The target is the activator of HSP90 ATPase from Sphingobium cloacae, possibly a single domain of it: MECKVVKLDLCPGGGFETRMREDGGEFRPHVEGCFLEILPEARLVFTTVLTEGWRPAEPWLALTAIITFEAEGGGTRYSARVLHRNAADSKKHEDMGFQEGWGTAIDQLAAFVGRSS

The starting binder is a nanobody, numbered sequentially along its chain: QVQLQESGGGLVQAGGSLTLSCAVSGLTLSKYVVGWFRQAPGKEREFVAAIIGSVGSTYYTDSVKGRFTISRDNAKNTVFLQMNSLKPEDTAVYYCAAAGLPYAFGPPTEERFAYWGQGTQVTVSS

Backbone model:
Amino acid sequence: MECKVVKLDLCPGGGFETRMREDGGEFRPHVEGCFLEILPEARLVFTTVLTEGWRPAEPWLALTAIITFEAEGGGTRYSARVLHRNAADSKKHEDMGFQEGWGTAIDQLAAFVGRSS
Amino acid sequence: QVQLQESGGGLVQAGGSLTLSCAVSGLTLSKYVVGWFRQAPGKEREFVAAIIGSVGSTYYTDSVKGRFTISRDNAKNTVFLQMNSLKPEDTAVYYCAAAGLPYAFGPPTEERFAYWGQGTQVTVSS
């Protein structure tokens, strides 16, 4: 699996878009959504129910992610809290495996913001 | 070799029911998004329904909610679309499609699906 960031506009209403491919295949759309809040070095809030420019969207998985950055022992640690519309959507997220899809996108976003040491 | 083969299409009167089947080979259903798109004459292909992952969470476009039910049999590697209360506007070629789970983090567009069946015609007469 290869993932590339094709849009990263770090501002409220800015788009975040990634594409992925399997070995040697075509890149196909992966994550697509919109930032709600950008607090430098502190917090990012992102959602899949909007796209760039605050446009409503109908994603497979509707979620909002709150990514928090804190200083920890000379470095930066991030954590993510994921909010779903209801229990049914939360179950879809668990079914897909947090690390296999969303975790990869969050890790790339965090690395792009430049908090990793 | 991934293959998707639809069956069960046909002619039905408005208000009637049909069950579509999609026999899948070359992939494990529990590790994929598998679902249905449809294309009416003169229109673009649109998403209808999907079943996702090992638990089998389901997803429907608004125009079919409450009328269509997607399901699957993992042992037979087959996905079904039960279509009830059919309307003339449901007339279309129905396509089975599959995508890997990572492609589920965005809108249900056909670009996300790597594998497609050949389609089966559903015609709903008034």

The target site combines helical residues (K91, K92, H93, D95, M96, F98, W102), strand residues (M20, R21, R28 to E32) and loop residues (M1, E22, E58 to L61, L63). Nothing here is measured: the complexes are predicted, and each effect on binding is judged from the modelled interface. Each mutant is compared with the parent, the best design so far. The starting nanobody has no reliable pose on the target.

Y59V replaces a CDR2 tyrosine that has no established contacts. Predicted binding is essentially unchanged. With the smaller, branched side chain, the nanobody still has no settled position.

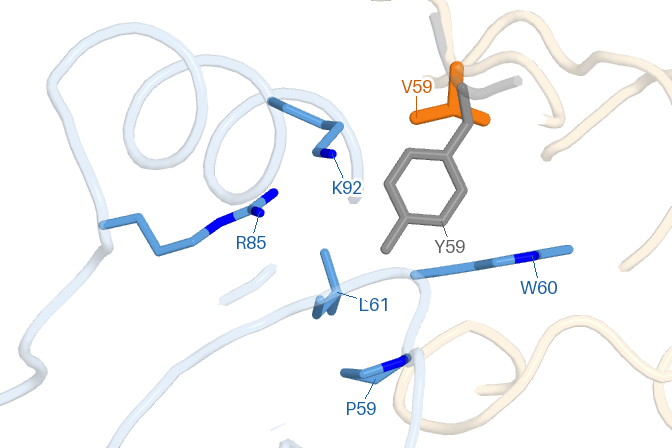
Y59V near target P59, W60, L61, R85 and K92, with the old side chain gray, the new one orange and target residues blue. In every panel, a dashed line is a polar contact in that particular model; the discussion ignores those that don't recur across predictions.

Y59F removes only the hydroxyl of that tyrosine. The modelled interaction stays about level. The pose remains uncertain, so neither substitution says much about what this position needs in a docked complex.

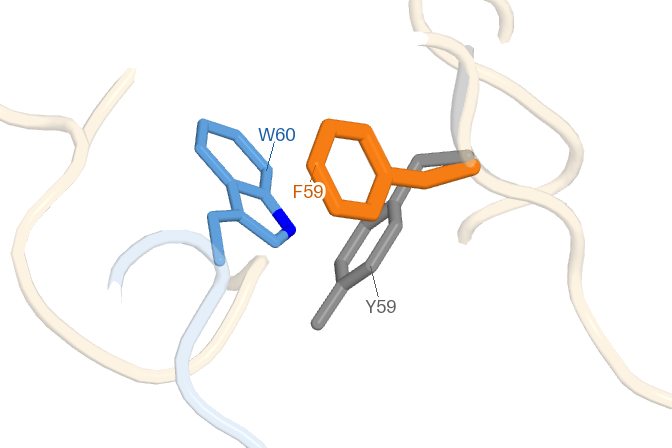
Y59F beside target W60, with the old binder laid onto the new pose.

V55T+G56L alters two adjacent CDR2 residues, neither with a known partner. This mutant is a poorer predicted binder. It also lacks a dependable pose, leaving no contacts to explain the decline.

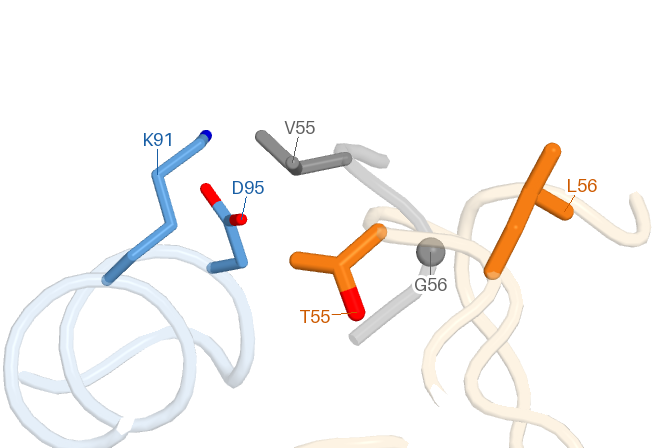
V55T+G56L near target K91 and D95.

F105Y+G106L changes two CDR3 residues whose contacts are likewise undefined. The modelled interaction gets much stronger, a credible pose appears, and this mutant becomes the parent. Binder Y105 nestles among target H30, V31, L61, L63, H93, M96 and W102. It hydrogen bonds to target H93 and W102, while its backbone pairs with that of target W60 and L61. Binder L106 lies against target P29, H30 and E32. Tyrosine plausibly suits a largely hydrophobic pocket with polar ring nitrogens, and leucine adds packing surface that glycine lacks, but their separate shares of the gain are unknown.

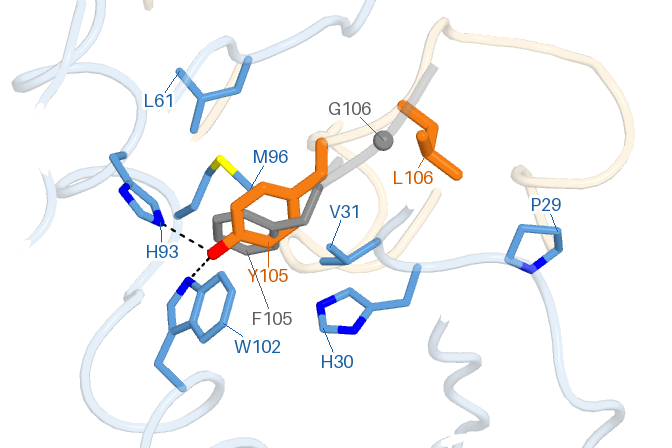
F105Y+G106L with target P29, H30, V31, L61, H93, M96 and W102.

P102E replaces a CDR3 proline resting on target M1 and M20. The result is a far poorer predicted binder, with no trustworthy pose. A flexible, charged residue may be a bad exchange for a rigid, nonpolar one beside two methionines.

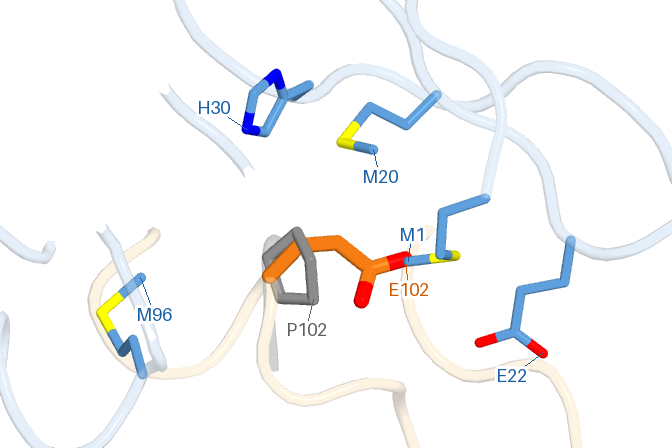
P102E laid onto the parent's pose, with target M1, M20, E22, H30 and M96.

S57N enlarges a CDR2 serine that only grazes target D95. It is predicted to impair binding. The asparagine brushes target K92 instead. Binder Y59 trades packing on that lysine for a hydrogen bond, and CDR3 gains contacts with target P29 and H30, but binder V55 loses its packing and backbone hydrogen bond to target D95. That loosened hold on the helix may be the cost.

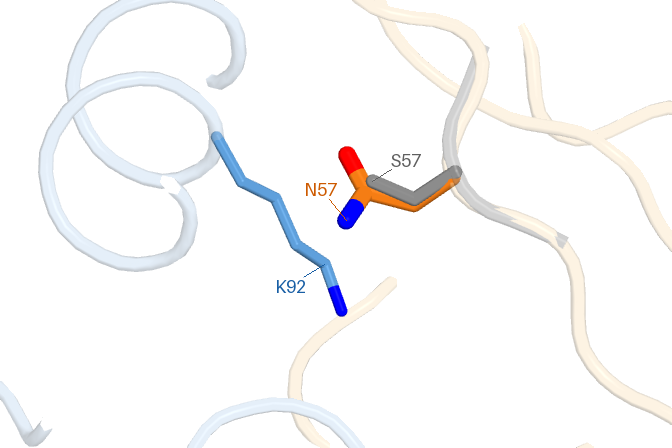
S57N beside target K92, with the old binder laid onto the new pose.

S57P+R112Y changes the same serine and a CDR3 arginine lightly touching target R28 and P29. The mutant is predicted to bind much worse, and its placement becomes uncertain. Proline restricts the backbone and removes its amide hydrogen, which could disturb CDR2, though the loss of the arginine may matter as well.

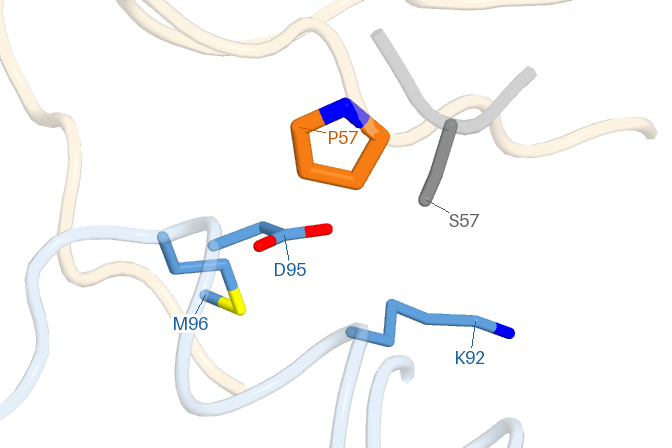
S57P near target K92, D95 and M96.

Y105L replaces the tyrosine that fills the target pocket and hydrogen bonds to its H93 and W102. The modelled interaction gets far weaker, and no clear pose survives. Leucine is hydrophobic but has neither ring nor hydroxyl, suggesting that nonpolar bulk alone is insufficient.

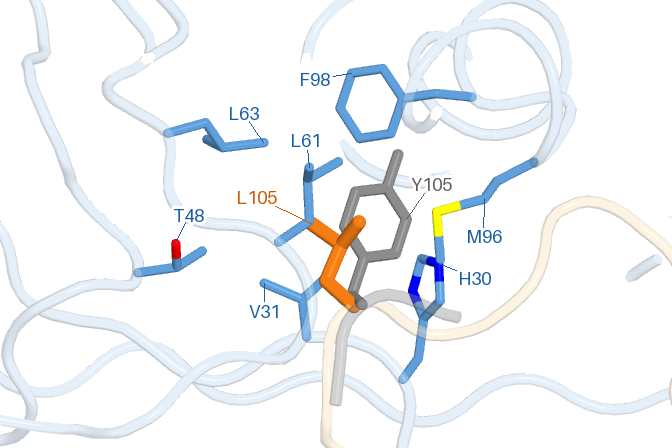
Y105L with target H30, V31, T48, L61, L63, M96 and F98.

Y105V puts a still smaller residue in place of that pocket tyrosine. Predicted binding again falls sharply, without a reliable pose. Valine presumably leaves much of the pocket empty, and its side chain cannot hydrogen bond.

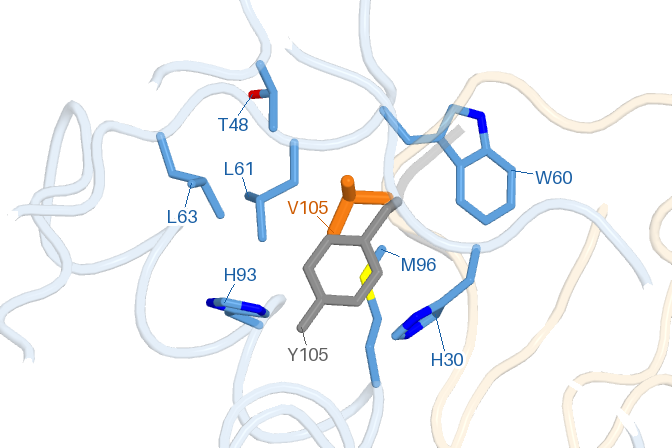
Y105V with target H30, T48, W60, L61, L63, H93 and M96.

G53A+L106W alters a CDR2 glycine just touching target D95 and the leucine lying on target P29, H30 and E32. The pair is predicted to impair binding severely, and docking becomes uncertain. Tryptophan may be too large beside the pocket, or alanine may strain CDR2; the two cannot be separated.

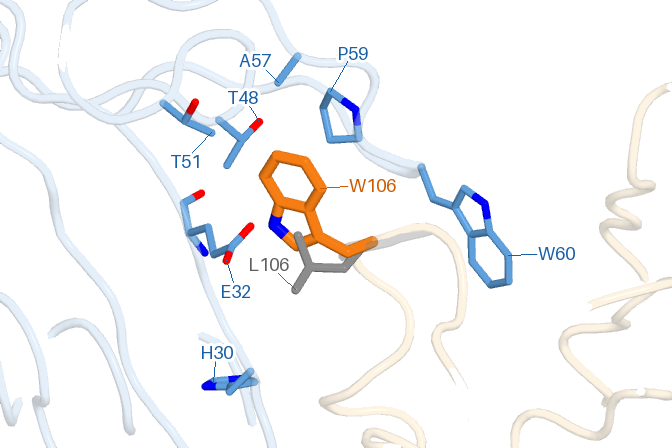
L106W with target H30, E32, T48, T51, A57, P59 and W60.

V55P+A114M replaces a CDR2 valine that packs against target K91 and D95, with a backbone hydrogen bond to the latter, and a CDR3 alanine that skims target R28. This mutant is predicted to bind better and becomes the parent. The proline makes only slight contact with K91 and D95, but binder I52 now meets target K92, and the backbone of binder S57 bonds to target D95. The methionine reaches far enough to pack on target R28. A reseated CDR2, the added packing, or both could account for the gain.

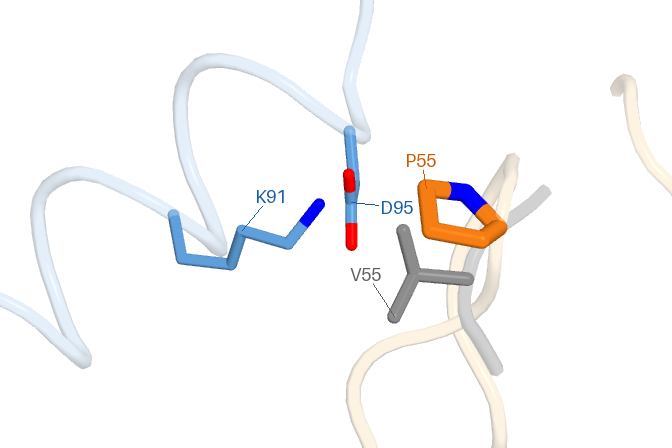
V55P beside target K91 and D95.

Y105L+L106G replaces the pocket tyrosine together with the leucine covering target P29, H30 and E32. The mutant is a much poorer predicted binder and has no convincing pose. Y105L alone did similar damage in the previous parent, so this reveals little about leucine 106.

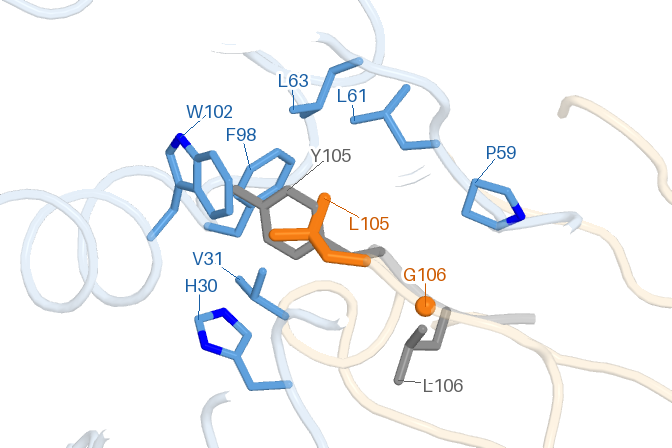
Y105L+L106G with target H30, V31, P59, L61, L63, F98 and W102.

Y59D changes the CDR2 tyrosine, which now packs against target W60 and K92. The modelled interaction gets stronger, and the substitution is carried forward. The aspartate hydrogen bonds to target W60, and binder S57 gains packing on target K92. Binder Y105 loses packing on target W102 but keeps its hydrogen bond. A short acceptor seems to suit the tryptophan's edge, and the nearby lysine may favor a negative charge, although no salt bridge is modelled.

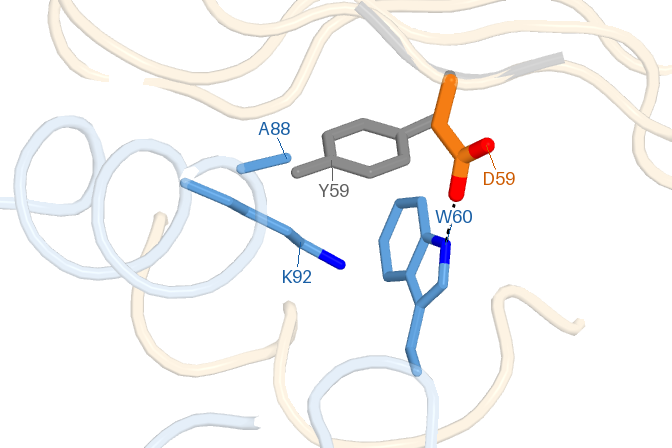
Y59D with target W60, A88 and K92.

P102E, now in this newer parent, again replaces the proline on target M1 and M20. It is predicted to bind worse, though this time the pose holds. The glutamate still packs on both methionines and makes a backbone hydrogen bond to target H30, and binder Y105 regains packing on target W102. However, the new carboxylate sits close to target E22. Repulsion between them, perhaps with lost loop rigidity, would fit both results for this substitution.

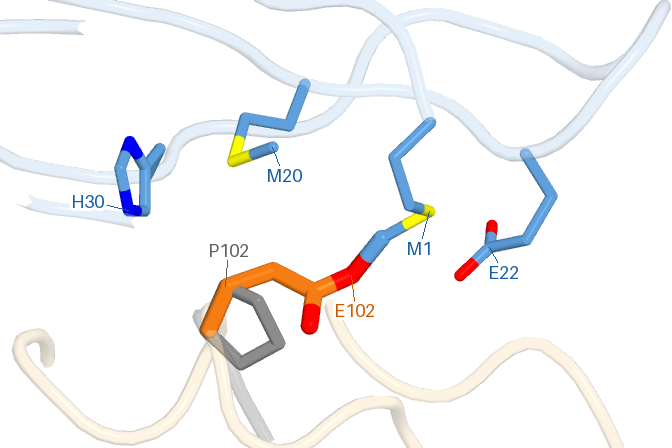
P102E with target M1, M20, E22 and H30.

G100R+M114R replaces a CDR3 glycine in slight contact with target E22 and the methionine on target R28. The modelled interaction gets much weaker. Binder R100 packs on target M1 and E22, and binder R114 forms a salt bridge with that glutamate. Binder I52 and D59 also gain packing. However, binder V33 and F47 leave target W60, and the backbone bond between binder S54 and target D95 disappears. The arginines may shift the nanobody off contacts worth more than the salt bridge.

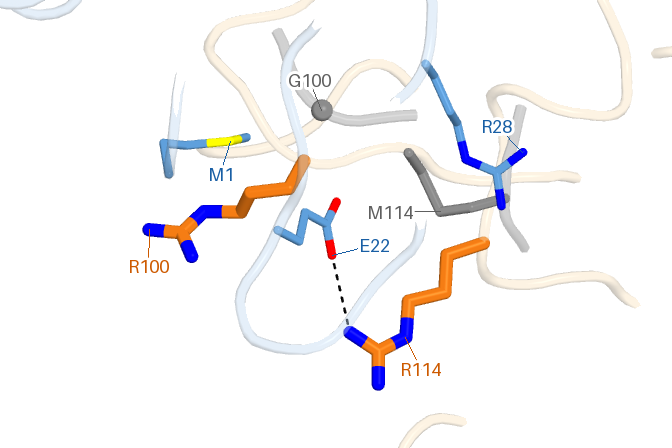
G100R+M114R with target M1, E22 and R28.

I52H+P107K changes a CDR2 isoleucine packed against target W60 and K92 and a CDR3 proline resting on target P59. Predicted binding deteriorates greatly, and the pose is no longer dependable. Both substitutions put polar side chains into nonpolar contacts around the target's P59 and W60 loop, so either could be responsible.

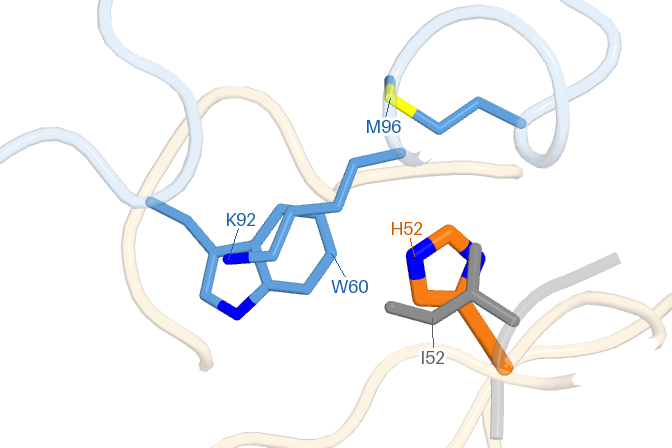
I52H with target W60, K92 and M96.

The best design carries V55P+Y59D+F105Y+G106L+A114M. It is a far better predicted binder than the start, with a moderately confident interface: QVQLQESGGGLVQAGGSLTLSCAVSGLTLSKYVVGWFRQAPGKEREFVAAIIGSPGSTDYTDSVKGRFTISRDNAKNTVFLQMNSLKPEDTAVYYCAAAGLPYAYLPPTEERFMYWGQGTQVTVSS

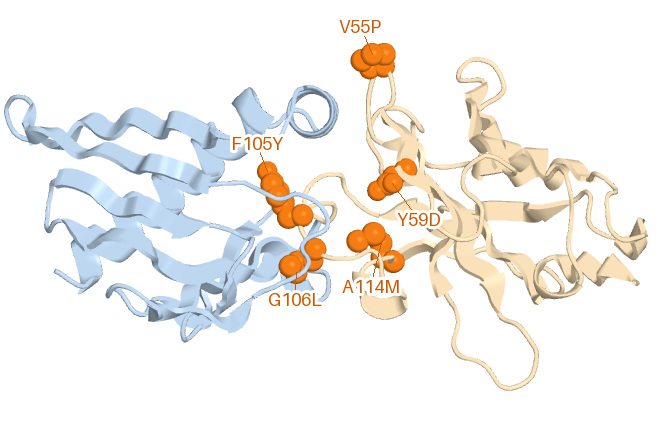
The whole final complex, with the target pale blue, the binder pale orange and side chains that differ from the start as orange spheres.

Above all, the predictions favor tyrosine at binder position 105, filling the pocket of target H30, V31, L61, L63, H93 and M96 and hydrogen bonding to target H93 and W102. Leucine and valine are poor replacements. Binder L106 and P107 supply nonpolar contacts alongside it, though neither was tested alone.

Target W60 is a second focus, surrounded by binder V33, F47, A50, I52, A104 and P108. The models favor nonpolar packing around it and an aspartate at binder position 59 to hydrogen bond with it. Target D95 takes backbone hydrogen bonds from binder S54, G56 and S57, and serine is preferred to asparagine at 57. On the strand side, binder P102 and Y103 cover target M20, while binder Y103 and M114 lie against target R28. The predictions argue against glutamate at binder position 102, near target E22, and against pairing arginines at 100 and 114, where a new salt bridge comes with lost contacts to target W60 and D95.